# Designing a minibinder for a helical face of a prenyltransferase alpha subunit

The target comes from the Prunus protein farnesyltransferase/geranylgeranyltransferase type-1 subunit alpha: MDSDEEQEWVPFKNRPEWSDVVPVEQDDGPNPVVPIAYKEEFTETMNYFRALYRADERSPRALQLTTEAIKLNSGNYTVWHFRRLILKTLSADLQNELDFTEDIAKANSKNYQL

The starting binder has 72 residues: NEEEEEEAIIRELARILRKILKRIKKKNPRLYRIAKMLVDQGTLEDLKIALALFDLFGEVEDPGLIEKFFNQ

The site runs from a target loop at Ser74 and Gly75, along a helical stretch bearing Tyr77, Trp80, Arg84, Leu87 and Lys88, to another spanning Leu94 to Ser109. The binder meets it mainly with helices 2 and 3. Below, residues numbered 70 or lower are the binder's, and those from 74 upward are the target's.

All structures and outcomes here are computed, with a model judging predicted interfaces, and nothing is measured. Each design is compared with its parent, the best design so far.

## Helix 3 and its flanking contacts

Q: What happens when I49F and F57L are made together in helix 3?

A: The design comes out far behind in the prediction. In the parent, Ile49 rests on the target's Trp80, and Phe57 covers Leu94 and Leu98. The model cannot place the altered binder reliably, so there are no new contacts to interpret and neither change can be singled out.

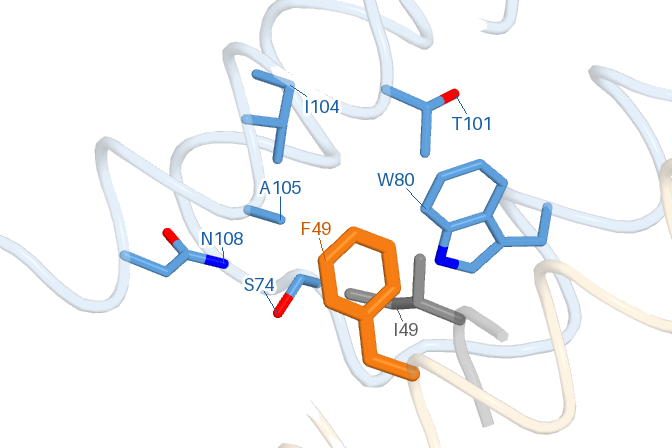
I49F near the target's Trp80, Thr101 and Ile104, with the old side chain gray, the new one orange and target residues blue. Only one of the repeated predictions is pictured each time, with dashes for its possible hydrogen bonds; a bond that most other predictions lack is treated as absent in the text.

Q: How does R30W fare alongside L53R?

A: It is far inferior by the score. In helix 2, Trp30 keeps the contact with the target's Leu98 but gives up arginine's hydrogen bond to Gln95 and salt bridge to Asp99. In helix 3, Leu53 lay against Leu98 and Thr101, whereas Arg53 leaves Leu98 for Trp80 and Glu97. It pairs with Glu97 but also approaches the positive Arg83, probably a poor exchange for a nonpolar contact.

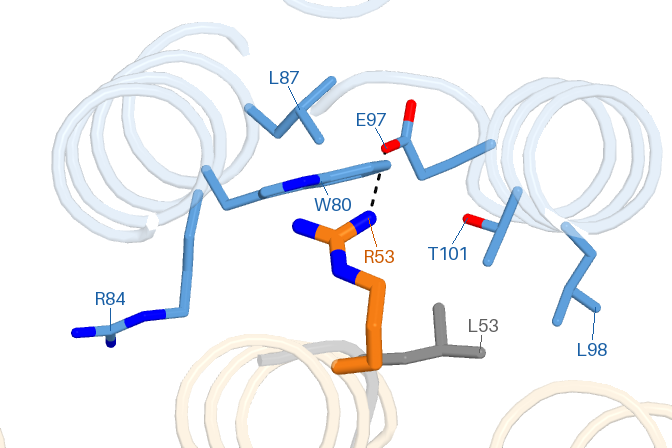
L53R among the target's Trp80, Glu97, Leu98 and Thr101.

Q: What do R33E, E45Q and I66H do?

A: The design comes out about level, and the parent stays. Position 33 loses its salt bridge to the target's Glu102, and Arg30 its hydrogen bond to Gln95. Gln45 still hydrogen-bonds to Ser74, though no longer to the Gly75 backbone. His66 in helix 4 grazes His81 and Arg84, where isoleucine had no stable contact. The lost polar links appear dispensable, unless the changes offset one another.

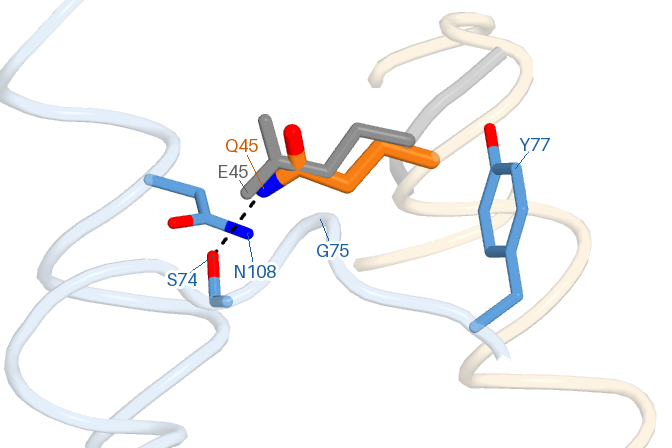
E45Q beside the target's Ser74, Gly75 and Asn108.

## The leucine patch and its charged rim

Q: What about L56Q with F57L?

A: This pair falls far behind in the prediction. Leu56 nestles among the target's Leu87, Lys88, Leu94 and Glu97, while Gln56 touches only Arg84. Leu57 still reaches Leu94 and Leu98, with a smaller side chain. A polar amide probably suits this greasy patch poorly, though the lost ring may also contribute.

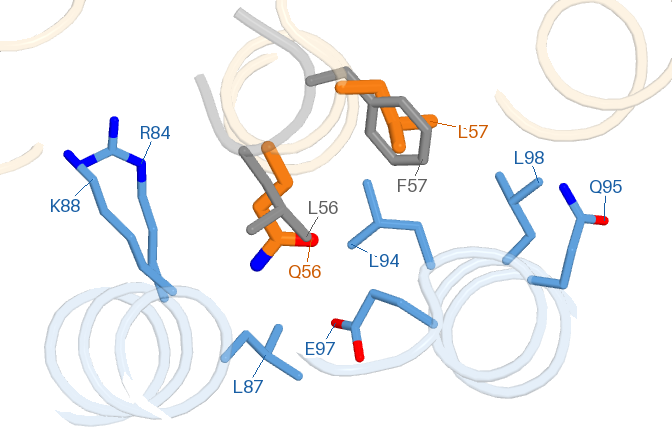
L56Q and F57L with the target's Arg84, Leu87, Leu94 and Leu98.

Q: How does the binder respond to R30M and I66V?

A: The result is inferior by the score. Met30 retains the contact with the target's Leu98, but it has no charge to pair with Asp99 and loses the bond to Gln95. Val66 only brushes Arg84. As with tryptophan, the missing positive charge at position 30 is a plausible cost.

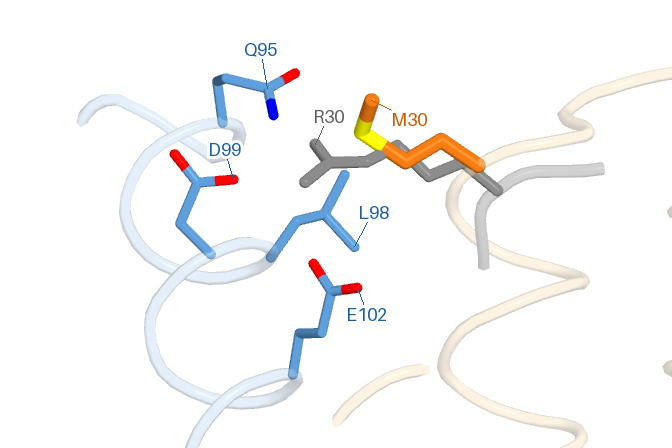
R30M near the target's Gln95, Leu98 and Asp99.

Q: Where do L56Y and F57M leave the design?

A: They leave it behind the parent in the prediction. Tyr56 keeps all of leucine's partners and adds the target's Arg84, while Met57 still meets Leu94 and Leu98. The contacts do not explain the drop, since touching the same residues says little about how snugly a side chain fits.

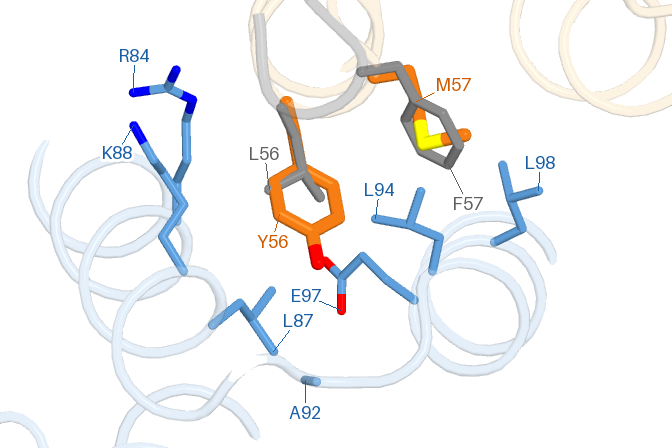
L56Y and F57M against the target's Arg84, Leu87, Leu94 and Leu98.

Q: What follows from combining L56Q, F57I and I66W?

A: The score rates this design far inferior. Gln56 lies against the target's Trp80, Arg84 and Leu87, away from Lys88, Leu94 and Glu97. Ile57 reaches only Leu98, which Leu53 no longer touches. Trp66 finds Tyr77, but that apparently cannot make up for the thinner cover over the target's leucines.

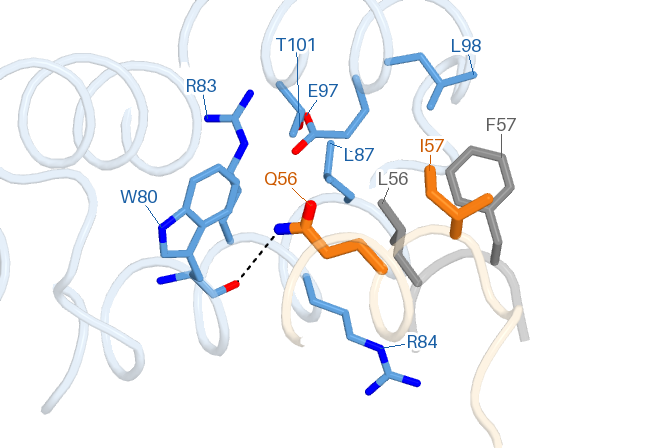
L56Q and F57I near the target's Trp80, Arg84, Leu87 and Leu98.

Q: What is the effect of Q41E with D55V?

A: The prediction puts it far behind. Glu41 in helix 2 touches the target's Ser109, as glutamine did. Val55 replaces aspartate's salt bridge to Arg84 with a hydrogen bond involving the backbone. The binder also shifts, gaining contacts with Asp99, Lys106 and Asn108 while Ile34 leaves Thr101 and Glu45 loosens its hold on the loop. The lost charge pair may have helped position helix 3.

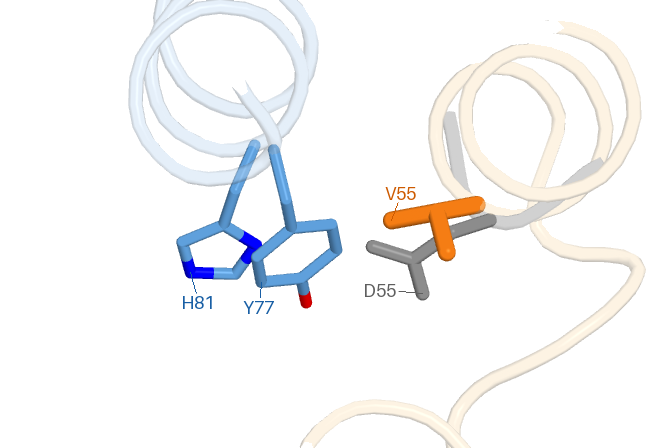
D55V near the target's Tyr77 and His81, with the old binder laid onto the new pose.

## Helix 2 and the adjoining helix 3 contacts

Q: How do R33T, D46S and F57V perform?

A: Together they are inferior by the score. Thr33 loses the salt bridge to the target's Glu102, Ser46 loses the hydrogen bond to Asn108, and Gln41 leaves Ser109. Val57 touches Leu94 but falls short of Leu98. Since the Glu102 bridge was lost earlier without a net cost, the shortened side chain at 57 is a likelier cause than Thr33.

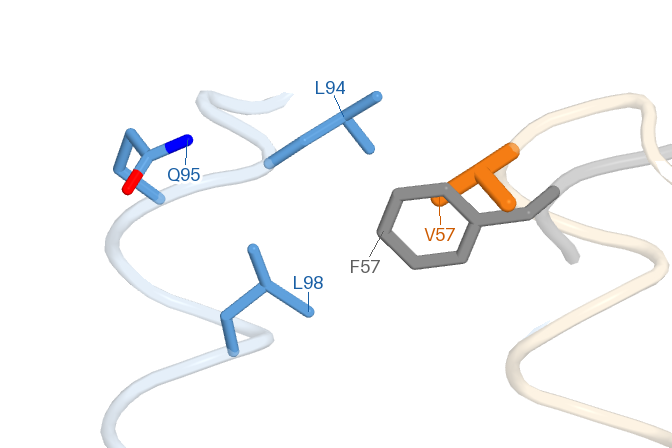
F57V beside the target's Leu94, Gln95 and Leu98.

Q: What comes of R30K, I34V and D46S?

A: This design comes out ahead in the prediction and becomes the parent, carrying all three changes forward. Lys30 keeps the contact with the target's Leu98 and the salt bridge to Asp99, without the bond to Gln95. The smaller Val34 still meets Leu98, Thr101 and Glu102. Ser46 releases Asn108, and Glu45 loses its links to Ser74 and the Gly75 backbone.

These contacts do not explain the gain, and no single change can take the credit. Both helix 2 changes do preserve their chemistry: a positive charge beside an acid, and a branched nonpolar group beside a leucine.

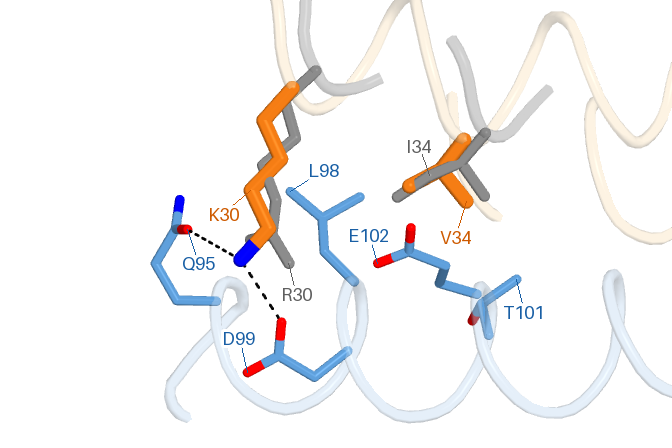
R30K and I34V facing the target's Leu98, Asp99, Thr101 and Glu102.

Q: On this parent, what do M37I and F57M do?

A: They make the design inferior by the score. In helix 2, Met37 touches the target's Glu102 and Ala105, while Ile37 touches Ala105 and Lys106. Met57 keeps Leu94 and Leu98 as partners. Either the branching at 37 or the loss of the flat ring at 57 could worsen the fit.

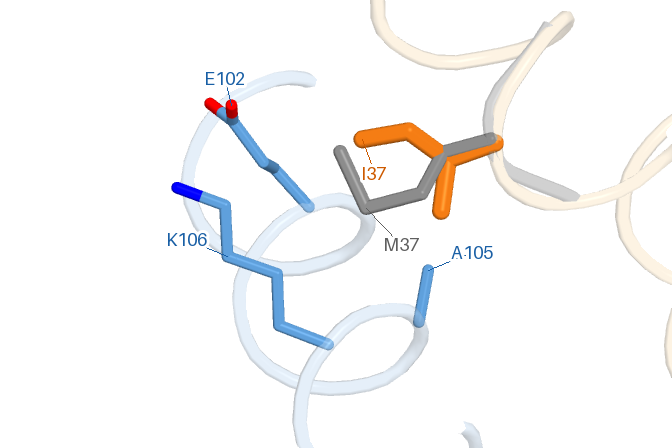
M37I with the target's Glu102, Ala105 and Lys106.

Q: And if F57M is paired with I66V?

A: The design again lands behind in the prediction. Position 66 merely trades a glancing contact with the target's Arg84 for one with Tyr77, and Met57 still touches Leu94 and Leu98. This suggests that a flexible chain covers those leucines less well than a ring, although I66V also appeared in an earlier losing design.

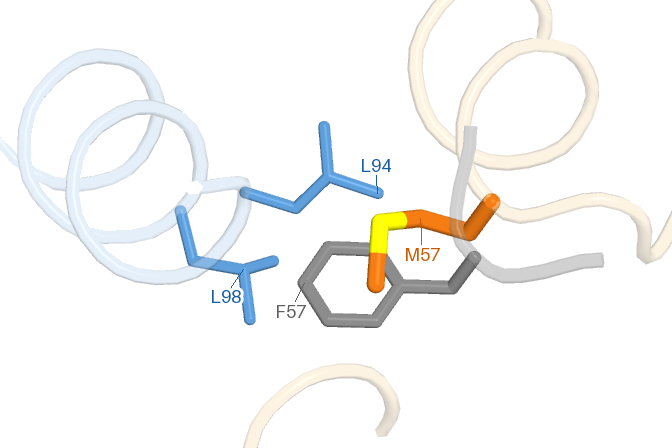
F57M over the target's Leu94 and Leu98.

Q: How does M37I fare with F57L?

A: By the score, it is inferior. Ile37 again exchanges the target's Glu102 for Lys106 while keeping Ala105. Leu57 touches Leu98 but misses Leu94, and Val34 loses Leu98 as well. Reduced packing on the leucine patch is a reasonable explanation.

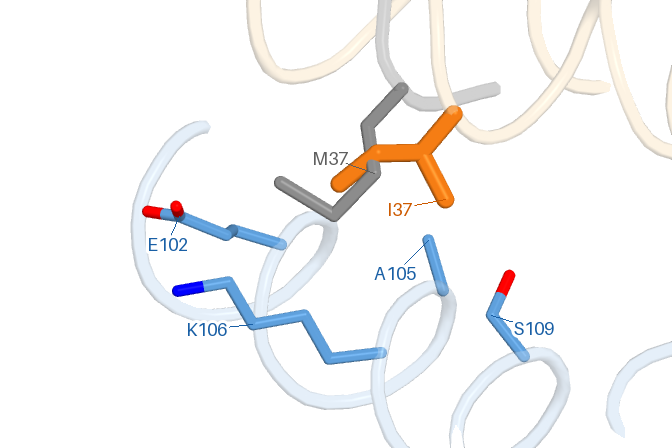
M37I near the target's Glu102, Ala105, Lys106 and Ser109.

## Contacts across the helical face

Q: What results from L38I and D55L?

A: The design trails its parent in the prediction. Ile38 in helix 2 sits on the target's Ala105, as leucine did. Asp55 forms salt bridges with Arg84 and Lys88 in this parent, whereas Leu55 only leans on Arg84. Leu56 gains Glu97, but leaving the basic rim without an acidic partner probably costs more, consistent with the valine result.

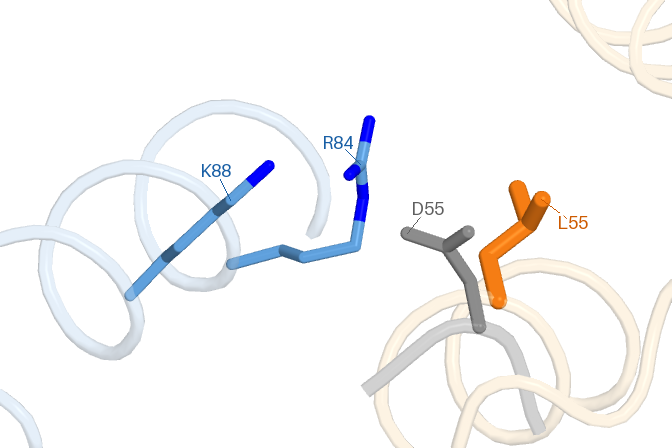
D55L beside the target's Arg84 and Lys88.

Q: What happens with V34W and T43A?

A: The pair is far inferior by the score. Position 43, in a loop, has no stable target contact either way. Trp34 abandons the target's Leu98 and Glu102, keeps Thr101 and extends to Ile104, Ala105 and Asn108. The binder moves, with Phe70 gaining Arg84, Leu53 leaving Leu98 and Gln41 losing its hydrogen bond to the Ala105 backbone. Tryptophan seems too bulky for valine's space.

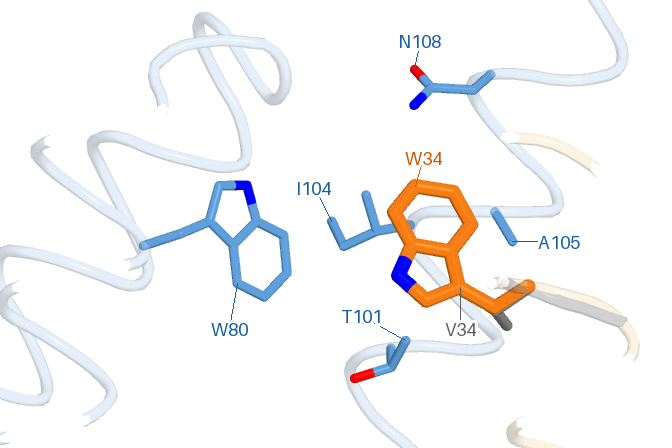
V34W near the target's Thr101, Ile104, Ala105 and Asn108, with the old binder laid onto the new pose.

Q: How do E45D, K48Q and L56I compare with the parent?

A: These helix 3 changes come out behind in the prediction. Asp45 still touches the target's Gly75, but Gln48 only skims Tyr77, where lysine lay against it. Ile56 keeps Arg84, Leu87 and Leu94 and loses Lys88. Elsewhere, Leu53 gains Thr101, and Phe70 trades His81 for a backbone hydrogen bond with Tyr77. Poorer packing at 48 or 56 may be responsible.

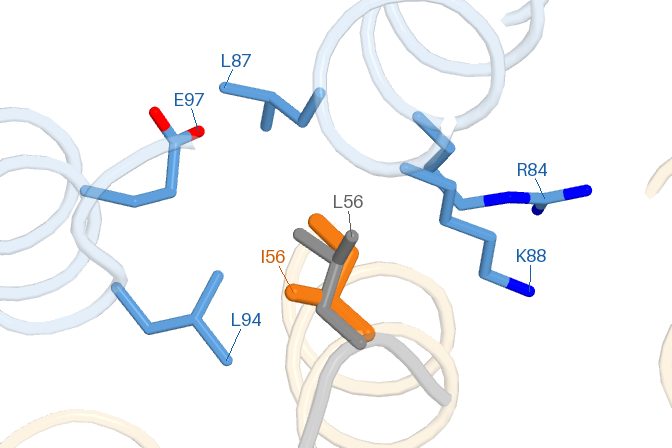
L56I among the target's Arg84, Leu87, Lys88 and Leu94.

Q: What does L31N do together with F57M?

A: The design drops far behind in the prediction. Asn31 in helix 2 still touches the target's Leu98, and Met57 still touches Leu94 and Leu98, but Lys30 loses Leu98 and Leu56 loses Leu94. The drop exceeds those of the other F57M designs, suggesting an added penalty for a polar group against Leu98.

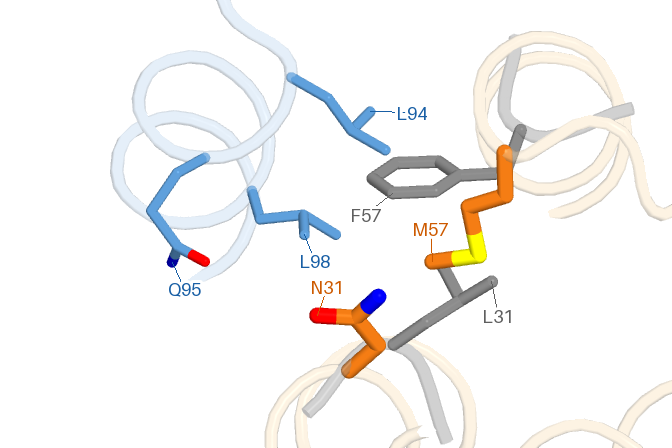
F57M and L31N around the target's Leu94, Gln95 and Leu98.

Q: What is the outcome of A52G with F70Q?

A: The design is superior by the score, and both changes are kept. Position 52 in helix 3 just grazes the target's Arg84 before and after. In helix 4, Gln70 keeps phenylalanine's contact with Tyr77 but drops His81. Glu45 now lies against Ser74 and hydrogen-bonds to it and to Asn108, while Asp55 leaves Arg84 and keeps its salt bridge to Lys88. The trimmed side chains may let helix 3 settle toward the loop, though their effects cannot be separated.

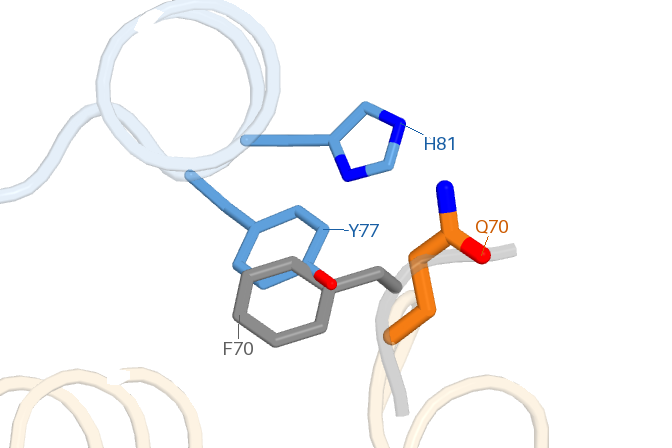
F70Q beside the target's Tyr77 and His81.

## The whole interface

The best design overall carries R30K, I34V, D46S, A52G and F70Q. It comes out far ahead of the start in the prediction, with a confidently modelled interface.

Its sequence is: NEEEEEEAIIRELARILRKILKRIKKKNPKLYRVAKMLVDQGTLESLKIALGLFDLFGEVEDPGLIEKFQNQ

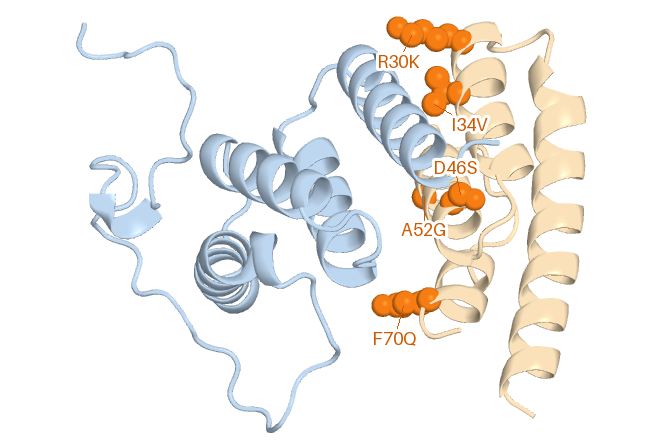
The final complex, with the target pale blue, the binder pale orange and side chains that differ from the start as orange spheres.

The predictions favor nonpolar cover over the target's Leu87, Leu94 and Leu98, supplied by binder residues Leu31, Val34, Leu53, Leu56 and Phe57. Every design replacing Leu56 or Phe57 falls behind, though always with other changes present. Position 34 appears to suit a compact, branched side chain. Alongside this core, Ile49 rests on the target's Trp80, and Met37 and Leu38 on Ala105.

Around the rim, the predictions favor a positive residue at binder position 30, facing Asp99, and an acidic one at 55, facing Lys88 or Arg84. Polar residues at 41 and 45 hydrogen-bond to the Ala105 backbone and to Ser74 and Asn108 in the best design. Positions 33, 46 and 70 look more forgiving.

The changes to avoid, by these predictions, are polar or charged groups at 31, 53 and 56, a bulky ring at 34, loss of the ring at 57, and nonpolar replacements for the charges at 30 and 55.